Client: Here is a 63-residue minibinder against a trafficking protein particle complex subunit from Digenea.

Starting design: MAKKVKVKVRVEFPEQDVTLETDFILNEELMKILKKRIKKNEKELEEAIKLVIKFGKLFFGKN

Target: MTVYNLYIYGKNGDNLFYREWTPTKQGECPSDNDLKLMRGMLIGLKGFCQKISPLDYEINRFSYVTNTYRLHFYETPTLMKIVLTTDNSCAPMNDELEGIFQIYTKYVSQNPLIKSEGPIKSQVFSEKLDQYVQSLPVFNK

The two are predicted to dock like this:
């Protein structure tokens, strides 16, 4: 099983973080247009899930699968969007995306030397994220 | 009182090879509402699926 890449968007839709573990056809750093495409796609998919829901609470997770990959979406209670792409054999990874948010909380939100808003520039966060993702049962195993 | 159960919803687009998945906790009455709303909003989902296809081509691309 393969883990490709991770996007993190803030509550206002700005991209805060990108990390790639397995190369895709796009380069290592997505363009502004690529980030806008992802944002529009997520808004549309989440909007649909919310419109069909007969429930009173916000829909905060979904996934989609294609012939080549699966996209996993989790929106945190703080309206941060965490998006992971994997090969299409992976089951939905809701607990794992919540784990990524816990790492963000510990090493970014609770770190007084790092601003809690805007792009994530913490090397410690990146290192802890890599350790976590590479330890997952689905990672290149 | 109607019992709620976890329901996995799959909306399939076979021609585009895309399947959207999400979970709900619903009773029978809420399930009927959900099914009706899926049909009602299918066109809006199709617009989002166009973006899914474009993203897939750019990042996992058939070229």
């Amino acid at each position: 099983m393969t883990v490709y890449n991770l996007y993190i968007y803030g509550k206002n839709g700005d991209n805060l973080f990108y990390r790639e573990w397995t190369p895709t056809k796009q380069g290592e750093c997505p363009s502004d247009n690529d980030l806008k495409l992802m944002r529009g796609m997520l808004i549309g998919l989440k909007g649909f899930c919310q419109k069909i829901s007969p429930l009173d609470y916000e829909i905060n997770r979904f996934s989609y699968v294609t012939n080549t990959y699966r996209l996993h979406f989790y929106e945190t209670p703080t309206l941060m969007k965490i998006v992971l792409t994997t090969d299409n054999s992976c089951a939905p990874m809701n607990d794992e995306l919540e784990g990524i948010f816990q790492i963000y909380t510990k090493y970014v939100s609770q770190n007084p030397l790092i601003k809690s808003e805007g792009p994530i520039k913490s090397q410690v966060f990146s290192e802890k994220l890599d350790q976590y993702v590479q330890s997952l049962p689905v990672f290149n195993k | 009182m109607a019992k709620k159960v976890k329901v996995k919803v799959r909306v399939e687009f076979p021609e585009q090879d895309v399947t959207l998945e999400t979970d709900f906790i619903l009773n029978e009455e809420l399930m009927k509402i959900l099914k009706k709303r899926i049909k009602k909003n299918e066109k809006e989902l199709e617009e989002a699926i166009k973006l899914v296809i474009k993203f897939g081509k750019l990042f996992f691309g058939k070229n």

How does the design sit?

Consultant: All structures and outcomes here are computed, with no experimental confirmation. The binder's second strand pairs with a target strand, its Thr19 and Glu21 making backbone hydrogen bonds to target Val65 and Ser63. Binder Leu20 and Phe24 add hydrophobic contacts alongside. The binder's helix runs from target Pro54, past Ile52 and Phe48, to Met41 and Leu37. At its far end, binder Phe59 and Phe60 meet the target loop around Thr24.

Client: The first step puts valine in place of Leu30 and lysine in place of Ile38, both in the binder's helix. What happens?

Consultant: A large predicted loss. Leu30 rested on target Pro54, and Ile38 on target Phe48 and Ile52, whereas the variant cannot be placed reliably on the target. Burying lysine's charge against hydrophobic residues is a plausible cause, but the shorter valine may contribute. The starting design stays.

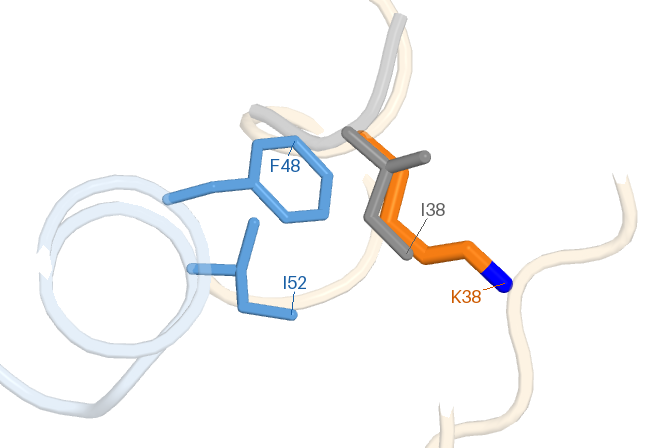
Lysine in place of Ile38 near target Phe48 and Ile52, with the old side chain gray, the new one orange and target residues blue. Each close-up shows one of several predicted models, with close polar atoms joined by dashes; the text counts only contacts that most of the models share.

Client: What about methionine in place of Phe24 on the second strand, with phenylalanine in place of Leu45 in the binder's helix?

Consultant: That ranks higher and becomes the best design so far. Met24 keeps the old ring's contacts with target Ile52, Ser53, Leu55 and Ile59, while Phe45 lies against target Phe48, as the leucine did. Binder Leu20 also reaches target Cys49. Flexible methionine may fit its pocket more comfortably, and the aromatic rings may pack well together, but neither substitution can be credited alone.

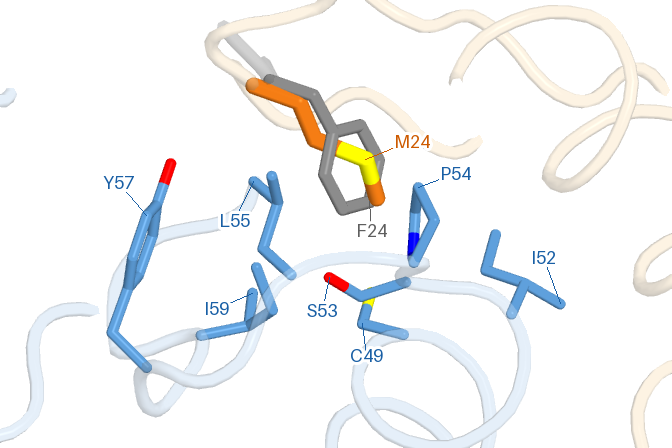
Methionine in place of Phe24, among target residues including Ile52, Ser53, Leu55 and Ile59.

Client: With both carried forward, how does serine in place of Lys62 fare, in the binder's terminal loop?

Consultant: The ranking is essentially unchanged. Lysine only grazed target Thr68, and serine finds no lasting partner, so there was probably little to lose. Lys62 stays.

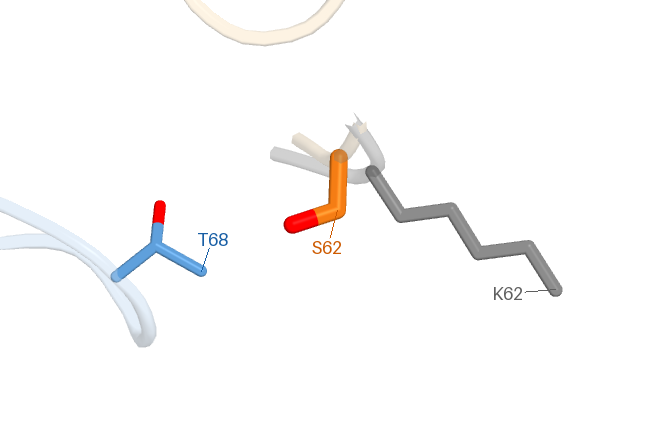
Serine in place of Lys62, near target Thr68.

Client: And valine in place of Ile25, on the second strand?

Consultant: It ranks level with the best design so far and is not kept. Either side chain merely brushes target Leu55 and Tyr57, which may be why trimming it matters little. A backbone hydrogen bond appears between binder Val52 and target Tyr69, without evident benefit.

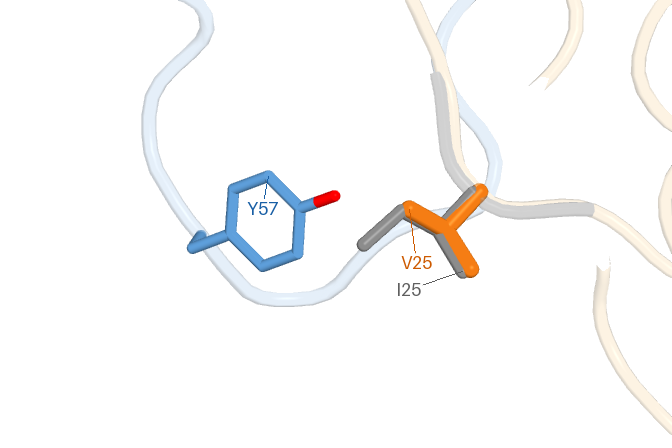
Valine in place of Ile25, beside target Tyr57.

Client: On the same strand, what does proline in place of Leu20 do?

Consultant: It is expected to hurt badly, and is dropped. Leucine nestled against target Phe48, Cys49 and Phe62, whereas proline only skims target Leu45, Ser63 and Tyr64. Proline lacks a backbone NH and restricts backbone shape, so it probably distorts the paired strand as well as removing a hydrophobic anchor.

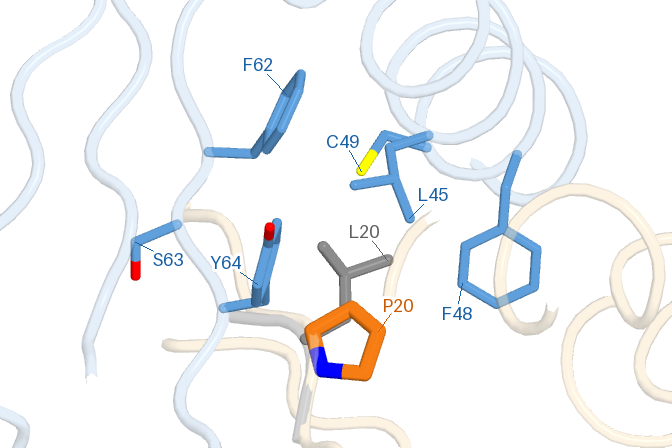
Proline in place of Leu20, with target Leu45, Phe48, Cys49, Phe62, Ser63 and Tyr64.

Client: Next is arginine in place of Lys54 in the helix, with methionine in place of Phe60 just beyond it.

Consultant: Together they are neutral, and neither is adopted. Arg54 leans on target Leu37, as lysine did. Met60 keeps target Tyr69 but exchanges Tyr4 and Thr24 for Thr68. Binder Phe59 takes over those vacated contacts, giving up its packing with target Gln26 and Asp34, so the neighboring ring may be compensating.

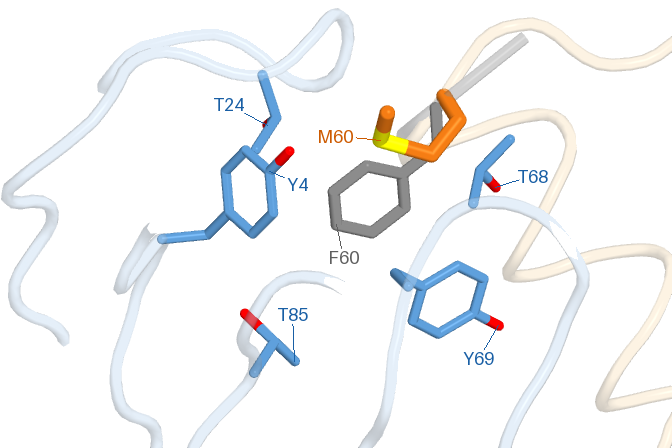
Methionine in place of Phe60, with target Tyr4, Thr24, Thr68, Tyr69 and Thr85.

Client: How about tyrosine in place of the binder's Phe45?

Consultant: No appreciable change, so phenylalanine remains. Tyrosine holds on to target Phe48 and extends to Gly47 and Lys51. The site seems to accommodate the hydroxyl, but the wider contact brings no predicted gain.

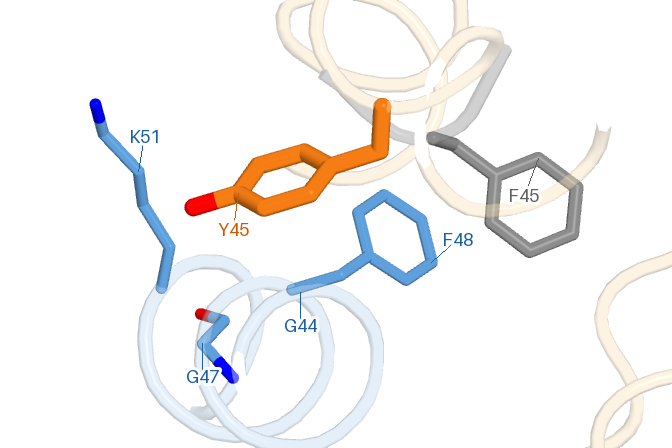
Tyrosine in place of Phe45, facing target Gly44, Gly47, Phe48 and Lys51.

Client: What follows from histidine in place of Asp17, early in the second strand?

Consultant: The design ranks about the same, and Asp17 stays. Aspartate both touched target Asn67 and hydrogen-bonded to it, while histidine keeps the contact without the bond. That suggests this bond contributes little.

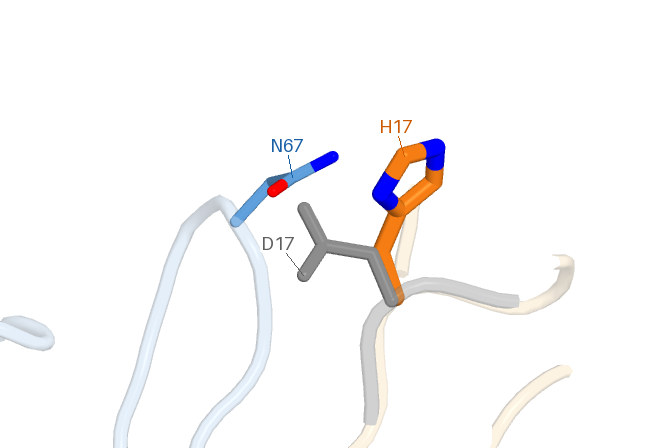
Histidine in place of Asp17, next to target Asn67.

Client: And glutamine in place of Leu30, in the helix?

Consultant: This step comes out about even and is not carried forward. Glutamine still lies against target Pro54, perhaps using its methylene groups to stand in for leucine. Elsewhere, binder Met24 loses target Ile52, while binder Phe45 picks up target Leu45.

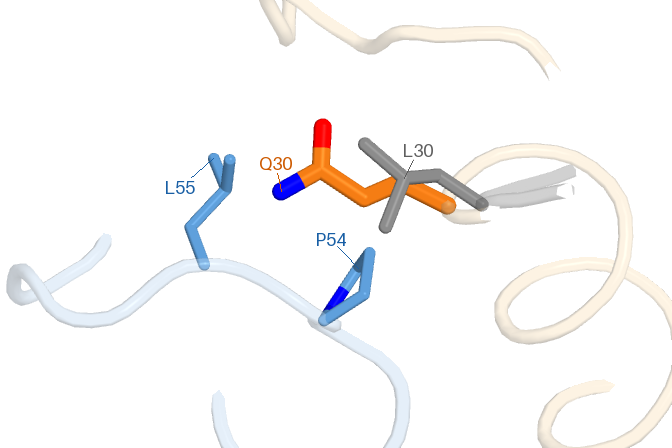
Glutamine in place of Leu30, by target Pro54 and Leu55.

Client: Back in the terminal loop, what about methionine in place of Lys62?

Consultant: A predicted gain, and Met62 joins Met24 and Phe45 in the best design so far. Where lysine hardly reached target Thr68, methionine settles against target Thr66. Binder Phe60 gains a backbone hydrogen bond to target Thr68 and contact with Thr85, and binder Phe59 packs against target Thr24, although binder Asp17 eases away from target Asn67. Since serine made no difference here, the benefit probably comes from a long nonpolar side chain seating the loop, rather than from simply removing the charge.

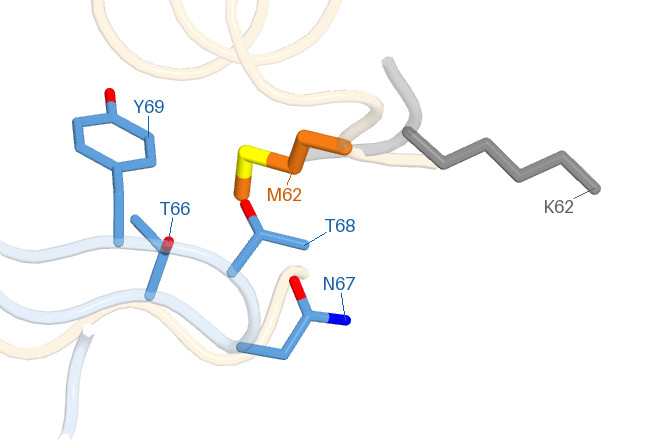
Methionine in place of Lys62, alongside target Thr66, Asn67, Thr68 and Tyr69.

Client: From there, what happens with valine in place of Thr22 on the second strand and tyrosine in place of Asn41 in the helix?

Consultant: The ranking holds steady, and neither is kept. Valine trades threonine's hydrogen bond to the target Arg61 backbone, and its contact with Phe62, for contact with target Cys49. Tyr41 retains target Phe48 and Lys51 and adds Ile52. Meanwhile binder Leu20 loses target Leu45, and binder Met24 loses target Ile59, so the changes may offset one another.

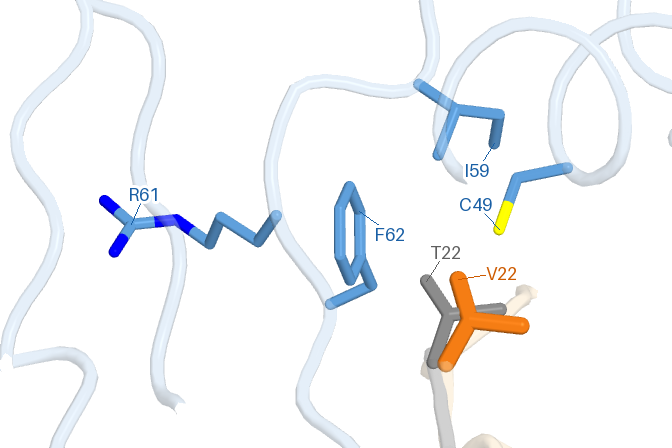
Valine in place of Thr22, with target Cys49, Ile59, Arg61 and Phe62.

Client: What does tyrosine in place of Asn41 do alone?

Consultant: It makes no real difference, so Asn41 stays. The ring again adds target Ile52 to the contacts with Phe48 and Lys51. Other binder residues already cover Ile52, which may leave little to gain. This also suggests that Val22 was roughly neutral.

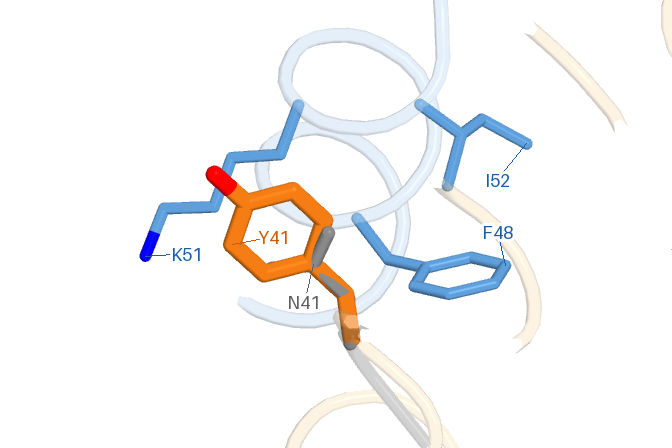
Tyrosine in place of Asn41, against target Phe48, Lys51 and Ile52.

Client: And histidine in place of Asn41 with glutamate in place of Gly56, both in the helix?

Consultant: That pair ranks lower and is set aside. His41 keeps target Phe48 and Lys51. Glycine scarcely met target Tyr69, whereas glutamate presses against Thr68 and Tyr69 and hydrogen-bonds to Thr66 and Thr68. Binder Asp17 regains target Asn67, but binder Phe60 loses its bond to target Thr68, Met62 leaves target Thr66, and Leu20 leaves target Leu45. Glutamate may be competing with the binder's own terminal loop, though histidine's share is not isolated.

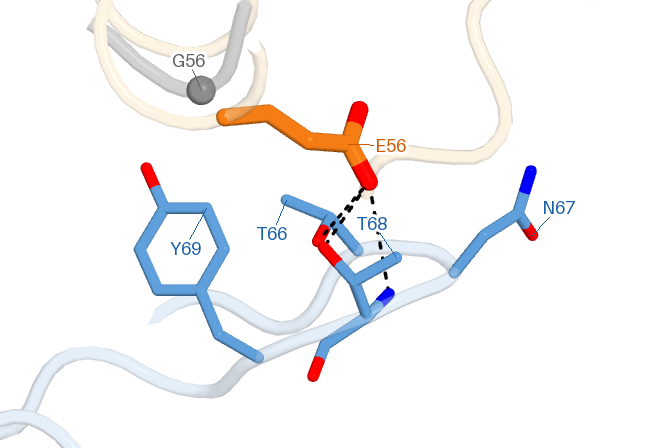
Glutamate in place of Gly56, beside target Thr66, Asn67, Thr68 and Tyr69.

Client: How does glutamine in place of Leu30 fare now that Met62 is present?

Consultant: This time it is a predicted loss, and leucine stays. Glutamine still meets target Pro54, and binder Met24 again loses target Ile52. Now binder Phe59 also loses its packing against target Thr24, and nothing new appears in return. Leucine looks the more dependable choice, though the contacts do not fully explain the differing outcomes.

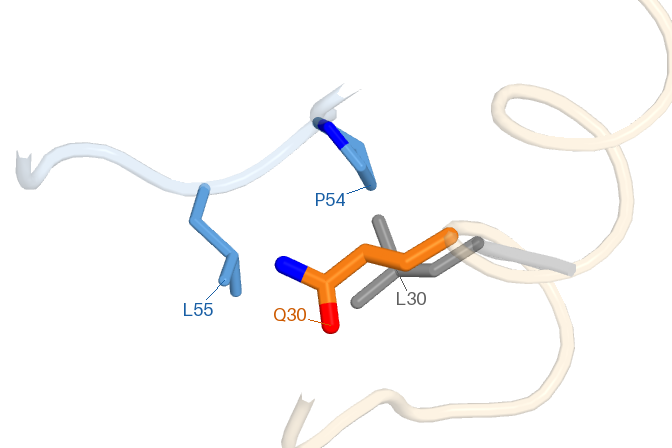
Glutamine in place of Leu30, with target Pro54 and Leu55.

Client: What about isoleucine in place of Gln16 and asparagine in place of Asp17, where a loop enters the second strand?

Consultant: Neither a predicted gain nor a loss, so both are left out. Gln16 had no stable partner, and isoleucine only brushes target Asn67. Asn17 sits more closely against that residue than aspartate did. Binder Thr22 gains target Cys49, while binder Phe59 loses target Thr24. This edge of the interface appears tolerant.

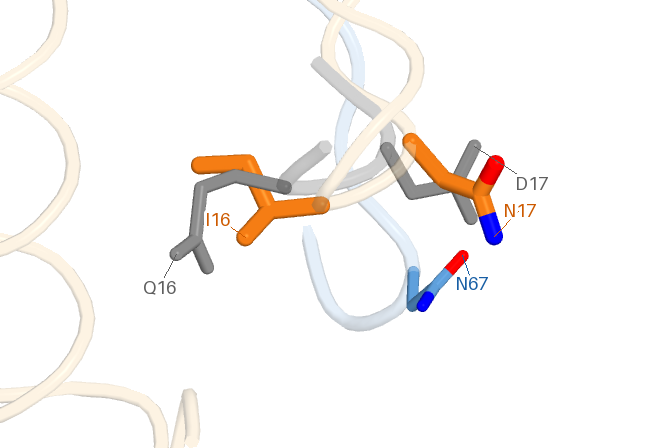
Asparagine in place of Asp17 and isoleucine in place of Gln16, near target Asn67.

Client: And tyrosine in place of Asn41 with methionine in place of Glu44, a helical turn apart?

Consultant: They rank on a par with the best design so far and are not adopted. Tyr41 again adds target Ile52. Met44 replaces the salt bridge to target Lys51 with packing against Gly47, Phe48 and Lys51, while binder Leu34 loses target Pro54. The added nonpolar contact may roughly repay what is given up.

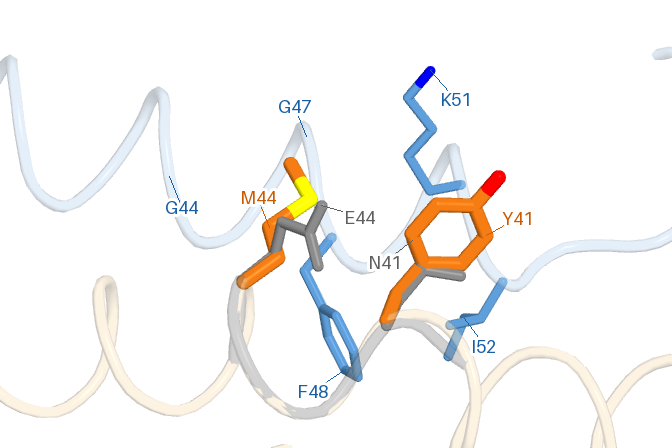
Tyrosine in place of Asn41 and methionine in place of Glu44, with target Gly44, Gly47, Phe48, Lys51 and Ile52.

Client: Which design is best overall?

Consultant: The one with methionine in place of Phe24, phenylalanine in place of Leu45 and methionine in place of Lys62. It ranks higher than the start, and its interface is predicted with confidence.

Final design: MAKKVKVKVRVEFPEQDVTLETDMILNEELMKILKKRIKKNEKEFEEAIKLVIKFGKLFFGMN

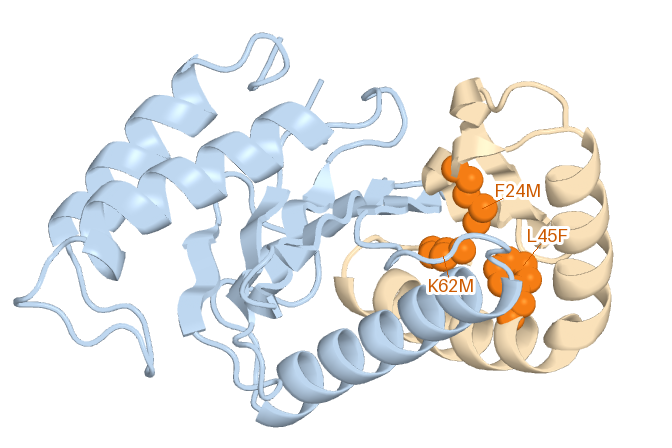
The final complex, with the target pale blue, the binder pale orange and the side chains that differ from the start as orange spheres.

Client: So what does this target want from a binder?

Consultant: The predictions favor a strand paired with target Ser63 and Val65, beside a helix with a hydrophobic face. On the strand, they favor leucine at binder position 20, against target Phe48 and Phe62, and methionine at 24 in combination with an aromatic ring at helix position 45. Along the helix, nonpolar Leu30 and Ile38 cover target Pro54 and Ile52. Binder Leu51, Val52 and Phe55 cover the surface around target Met41, though no step varies them. In the terminal loop, methionine at 62 is expected to help by reaching target Thr66, with binder Phe60 seated nearby.

Binder positions 16, 17, 25 and 41 tolerate some substitutions, but extra contacts alone do not assure a predicted gain. The predictions argue most directly against proline at 20 and, once Met62 is present, glutamine at 30. Judging only from paired substitutions, they also favor keeping charge out of hydrophobic position 38, and avoiding glutamate at 56, where it may displace the terminal loop.